# A minibinder against a rhodanese domain

The binder covers a mixed surface on a rhodanese domain-containing protein from Eggerthellales: an N-terminal strand, a largely nonpolar patch formed by neighbouring loops, and charged helices alongside. Every structure and binding effect described here is computed, not measured.

Target sequence: MAAQIVDAQFVRSHIGKLPIIDVRPAELYDEGHIPTAINVCVADFDRYGAEEADEFSKECRRHAFTEECPIIVYCQVGRHAKQACDLLEAEGYQHLYLYLGSFDDWASDPENPIEK

Starting binder: GPLDILSDAQLAKLARPFDALMRDDAKYGGDSPTGARMIREVEAQLFANPRFRRQFEAEMAKRQ

In silico complex, binder last:
Amino acid sequence: MAAQIVDAQFVRSHIGKLPIIDVRPAELYDEGHIPTAINVCVADFDRYGAEEADEFSKECRRHAFTEECPIIVYCQVGRHAKQACDLLEAEGYQHLYLYLGSFDDWASDPENPIEK
Amino acid sequence: GPLDILSDAQLAKLARPFDALMRDDAKYGGDSPTGARMIREVEAQLFANPRFRRQFEAEMAKRQ
């Protein structure tokens, strides 16, 4: 199943209800992230190769998400989040939500909460 | 899908993230096979919604 594109309002209404994965580097996550988000960094596959993809997949499995569990995925601008969704889809995850605007969009609205 | 329930104003707000994604891909020369496929897949999902296409075109026209 291809990831379904969602907007900031969808994400806001599902904080505390669905898992949210922030795939940015830990430094960016620590500076601010969407409330409840778990950091699992994904590398750019075009630049770093398959070993980084395997590390991302192993780390996601450590959080014990089942394949049936809906999951929201975001990054800074959407690119790495889409890559992460493609990896998770290949692993059998069935209900992926791609927050396309990601953290840049989230932070652009002062009404959106940010957790540190 | 989740996009079907969005208002026109909400769809218009997606235009900026999509444009930003396209510009991010162009920064790497636009010749990545993975990046090109990613952009096509995101575009296909967004433009399957004809209301989104209308809102995107309106947003891009503001930049003339």

The binder's N-terminal loop follows the target from Q4 to D7. Its first helix crosses target G78, L100 and G101, and its second meets target I5, K82 and D86. Each design mutates the baseline, the best binder so far, and is compared with it.

## The central patch and the N-terminal strand

Design 1 makes D25N in the first helix, where the aspartate only grazes target R79. If D25N is made, binding is likely to be better. The asparagine rests against R79, and binder D24 gains a salt bridge to the same arginine. Removing one of two adjacent acids may let the other pair more cleanly. D25N enters the baseline.

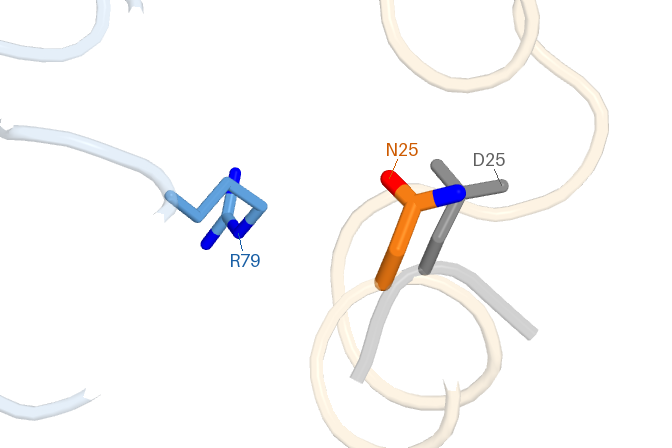
D25N beside target R79, with the old side chain gray, the new one orange and target residues blue. Here and below, any dashes link polar atoms that lie close in one sampled model; the text follows the consensus of the predictions, so the two can differ.

Design 2 makes L21I in the first helix, where the leucine lies against target G78, R79 and L100. The modelled interface after L21I is plausibly far less stable. Isoleucine keeps G78 and L100 but loses R79. Branching closer to the backbone, it probably covers this patch less well.

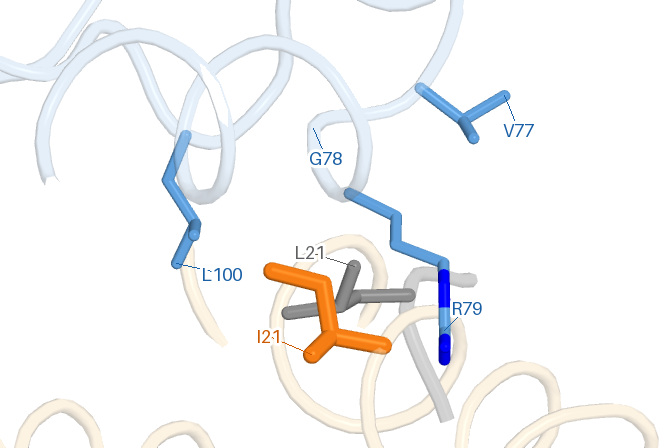
L21I with target V77, G78, R79 and L100.

Design 3 combines P2V and L21F. The loop proline touches target Q4, V6 and Y97, and the leucine touches target G78, R79 and L100. Were the binder to take on both, the predicted result would be improved binding. Binder V2 makes a backbone hydrogen bond to target Q4 and contacts V6 and F10, while binder F21 keeps the leucine's partners. Valine has a backbone NH that proline lacks, and phenylalanine offers a broader face, so either could contribute. Both are carried forward.

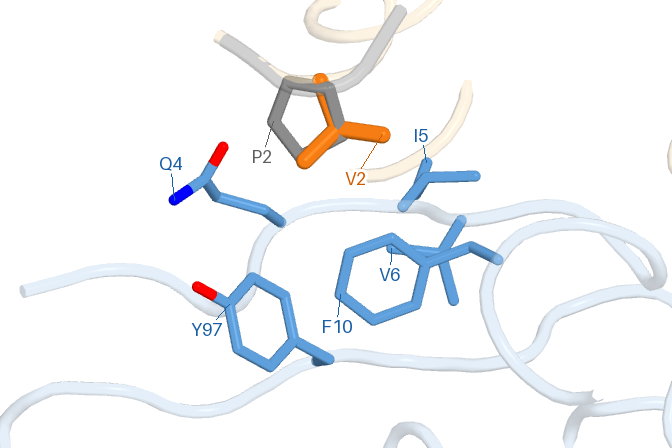
P2V with target Q4, I5, V6, F10 and Y97.

Design 4 makes L14F in the first helix, where the leucine touches target D7. Flag on L14F: possible large loss of predicted affinity. The ring reaches target I5 and V6 as well as D7, so lost contacts do not explain the result. Its bulk may be hard to accommodate.

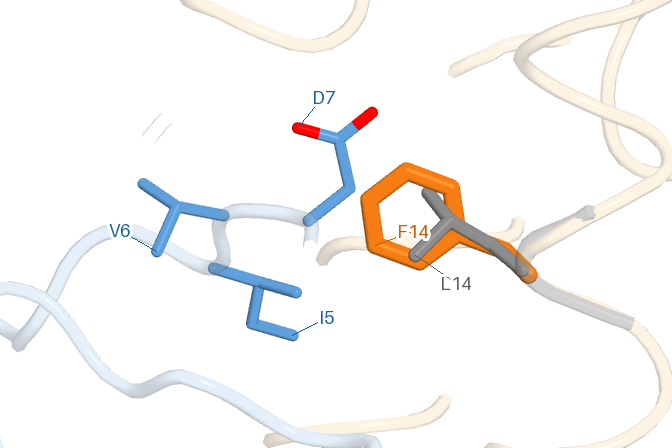
L14F with target I5, V6 and D7.

## The second helix at target K82

Design 5 makes V42Y, replacing a valine nestled among target I5, K82 and L100. With this mutation, binding is expected to be far poorer. No reliable bound arrangement emerges, so the new contacts are unknown. Tyrosine is probably too large for the space.

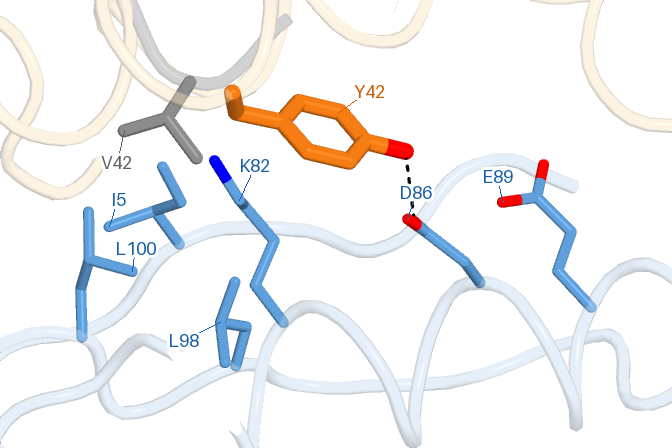
V42Y with target I5, K82, D86, E89, L98 and L100.

Design 6 makes E41T. The glutamate forms a salt bridge with target K82 but also sits near the like charge of target D86. After E41T, the computed interface is plausibly less stable. Threonine hydrogen-bonds to K82 instead, which suggests that the salt bridge is worth more than relief from the nearby repulsion.

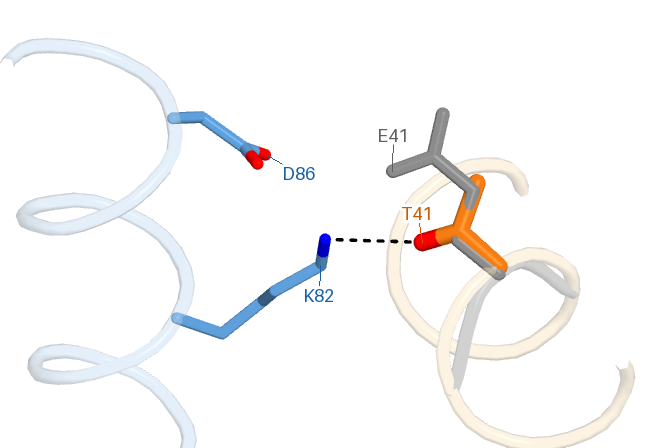
E41T with target K82 and D86.

## The binder's N-terminal loop and the edge at target V77

Design 7 pairs L6A with D24S. The loop leucine touches target D7, while the aspartate meets target V77 and pairs with R79. Were the binder to adopt both, a loss of binding would be expected. Alanine holds no lasting contact, and serine only brushes V77 and R79. Both shorter side chains give up interactions, so their effects cannot be separated here.

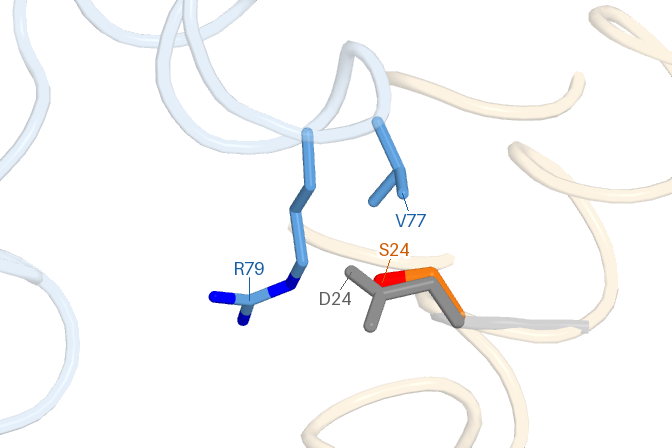
D24S with target V77 and R79.

Design 8 makes L3F, at a loop leucine in marginal contact with target I5. Flag on L3F: possible steep drop in predicted affinity. The binder cannot be placed on the target with confidence. The leucine's faint contact does not explain such sensitivity.

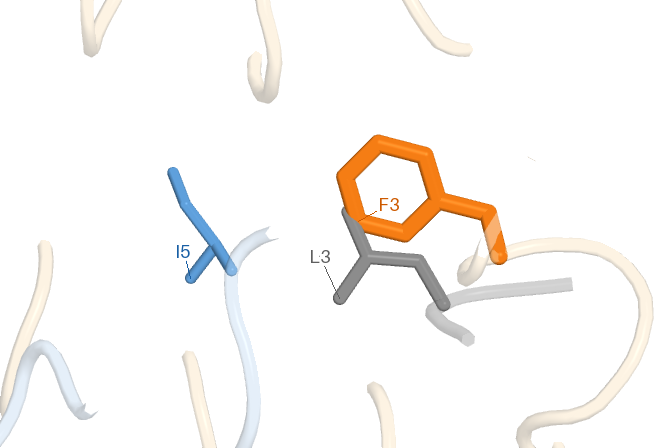
L3F with target I5.

Design 9 combines V2H and D24Y. The valine has its backbone bond to target Q4 and touches V6 and F10, and the aspartate engages target V77 and R79. If both are made, binding is likely to be far poorer. Histidine merely leans on Q4, tyrosine touches V77 and R79 without a salt bridge, and binder L6 leaves target D7. A loosened loop, the lost charge pair or both could be responsible.

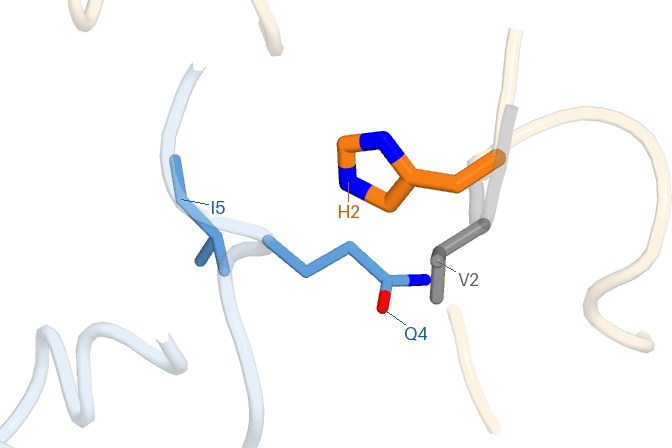
V2H with target Q4 and I5, the old binder laid onto the new pose.

## Along the face of the second helix

Design 10 makes M38F and Q45H. The methionine lies against target K82 and Q83. The glutamine hydrogen-bonds to the backbone of target A3 and I5 and touches Q4 and I5. The modelled interface after these mutations is plausibly much less stable. Phenylalanine contacts target G78, R79 and K82, while histidine touches target M1 and I5 without the backbone bonds. Losing those bonds is a likely cost, though the ring may also fit badly.

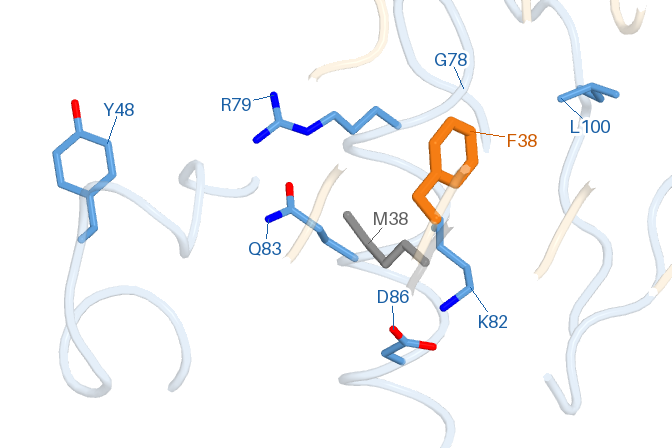
M38F with nearby target residues, including G78, R79, K82 and Q83.

Design 11 makes V42A, at the valine between target I5, K82 and L100. Were the binder to take on V42A, the predicted result would be a large loss of binding. As with tyrosine, no dependable pose appears. Alanine probably underfills a space that tyrosine overfills.

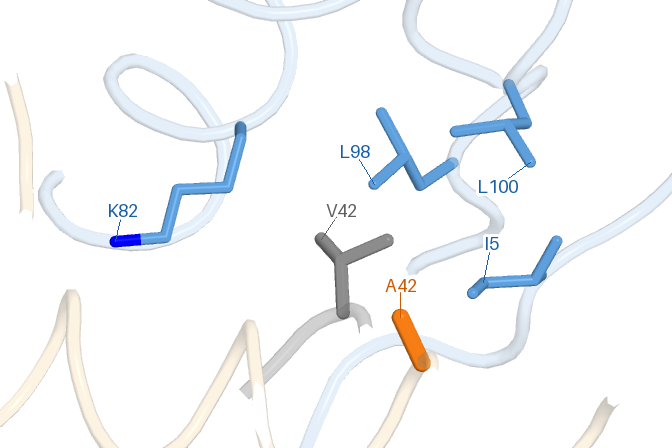
V42A with target I5, K82, L98 and L100.

Design 12 joins R37L and M38E. The arginine forms a salt bridge with target D86, near the like-charged K82, and the methionine touches target K82 and Q83. Flag on this pair: possible major loss of computed affinity. Leucine finds no steady partner. Glutamate keeps the methionine's contacts and hydrogen-bonds to Q83, but sits near target D46 and D86. Together the mutations probably make this face too negative for those acids.

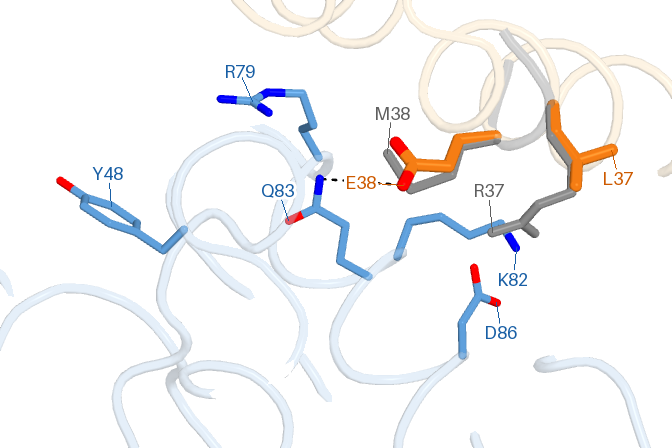
M38E and R37L with target Y48, R79, K82, Q83 and D86.

## Target L100 and its surroundings

Design 13 makes P17N in the first helix, where the proline rests on target G101 and D105. If P17N is made, binding is likely to be better. Asparagine keeps both contacts and adds a hydrogen bond to D105. Binder K13 gains a salt bridge to target D105 and a hydrogen bond to S108, and binder L14 trades target D7 for L100. The added polar network, perhaps with a more regular helix, may explain the gain. P17N joins the baseline.

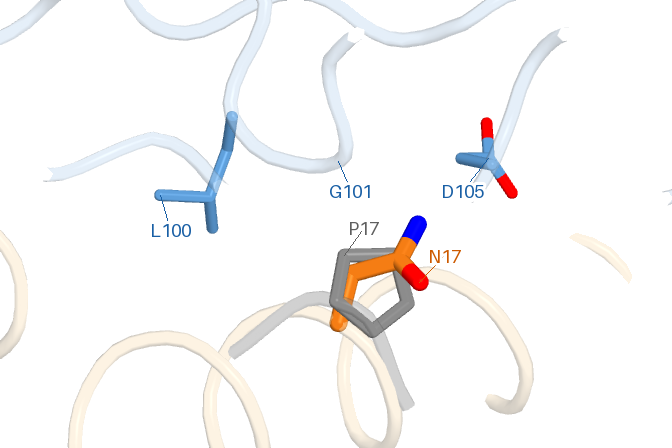
P17N with target L100, G101 and D105.

Design 14 combines F18M in the first helix with Q45R in the second. The phenylalanine touches target L100, and the glutamine bonds to the backbone of target A3 and I5. The predicted interface after both is plausibly far less stable. The pose is too uncertain to read contacts from. Either mutation could be responsible, although both designs that replace binder Q45 fare badly.

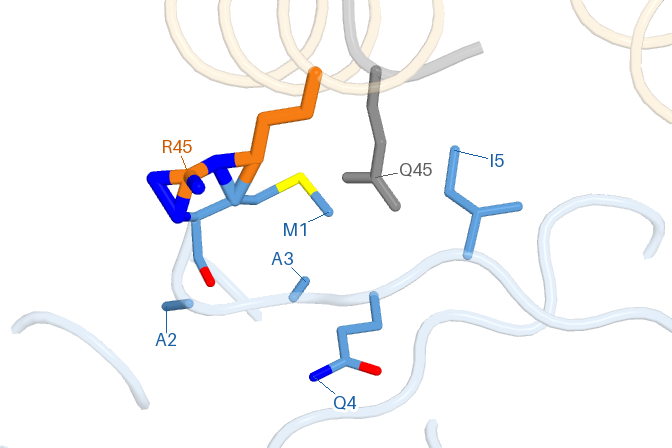
Q45R with target M1, A2, A3, Q4 and I5.

Design 15 makes D24S alone, in a baseline where the aspartate's only steady contact is target V77. Were the binder to take it on, the expected result would be essentially no change in binding. Serine keeps V77, and binder N25 gains a hydrogen bond to target R79. This points toward L6A as the cost in design 7, although D24 has a salt bridge to lose in that earlier baseline. D24S is not kept.

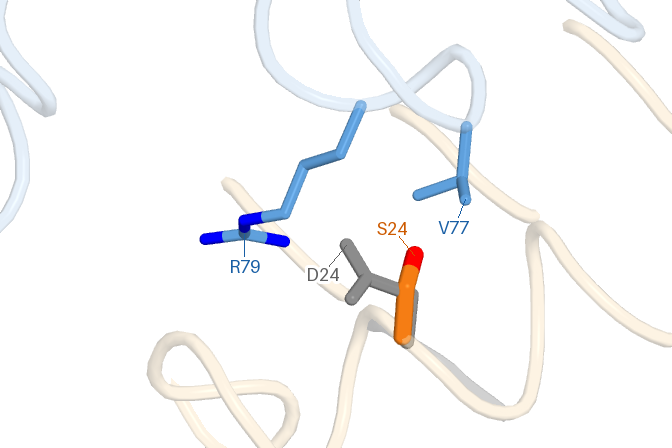
D24S beside target V77 and R79.

Design 16 makes F21S, replacing a ring that spans target G78, R79, K82 and L100. Flag on F21S: possible large fall in predicted affinity. Serine hydrogen-bonds to target K82 and the backbone of V77, but the ring's packing is gone. Polar bonds apparently cannot replace that broad nonpolar cover.

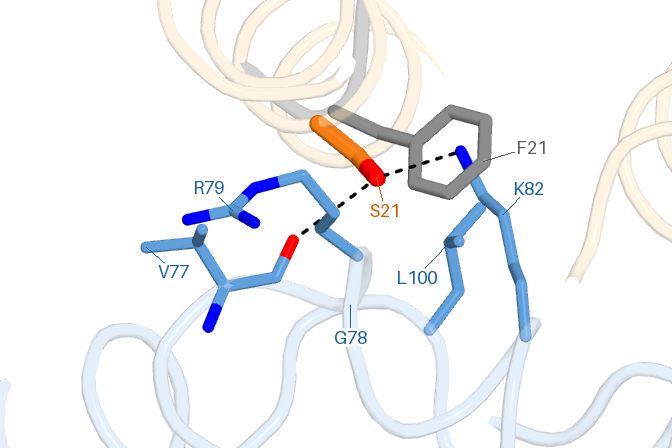
F21S with target V77, G78, R79, K82 and L100.

## The whole interface

The best binder is design 13, which carries P2V, P17N, L21F and D25N and is predicted to bind far better than the start.

Final binder: GVLDILSDAQLAKLARNFDAFMRDNAKYGGDSPTGARMIREVEAQLFANPRFRRQFEAEMAKRQ

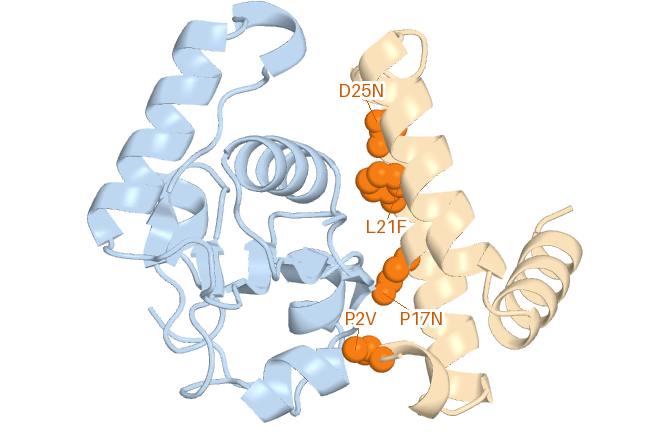
The final complex, with the target pale blue, the binder pale orange and side chains that differ from the start as orange spheres.

The predictions favor a closely fitted nonpolar centre around target L100. Binder position 21 suits phenylalanine or leucine rather than isoleucine or serine, and position 42 suits valine rather than alanine or tyrosine. Leucine is preferred over phenylalanine at binder positions 3 and 14.

Around that centre, they favor asparagine at binder position 17 facing target D105, asparagine at 25 beside target R79, and glutamate at 41 paired with target K82. Binder position 24 accepts aspartate or serine. Evidence from paired mutations is less certain, but supports binder V2 and Q45 for hydrogen bonds to the target's N-terminal stretch, binder L6, F18 and M38 for packing, and binder R37 for its salt bridge to target D86. The changes to avoid are those that overfill or hollow out the centre, give up the backbone hydrogen bonds, or add negative charge near target D46 and D86.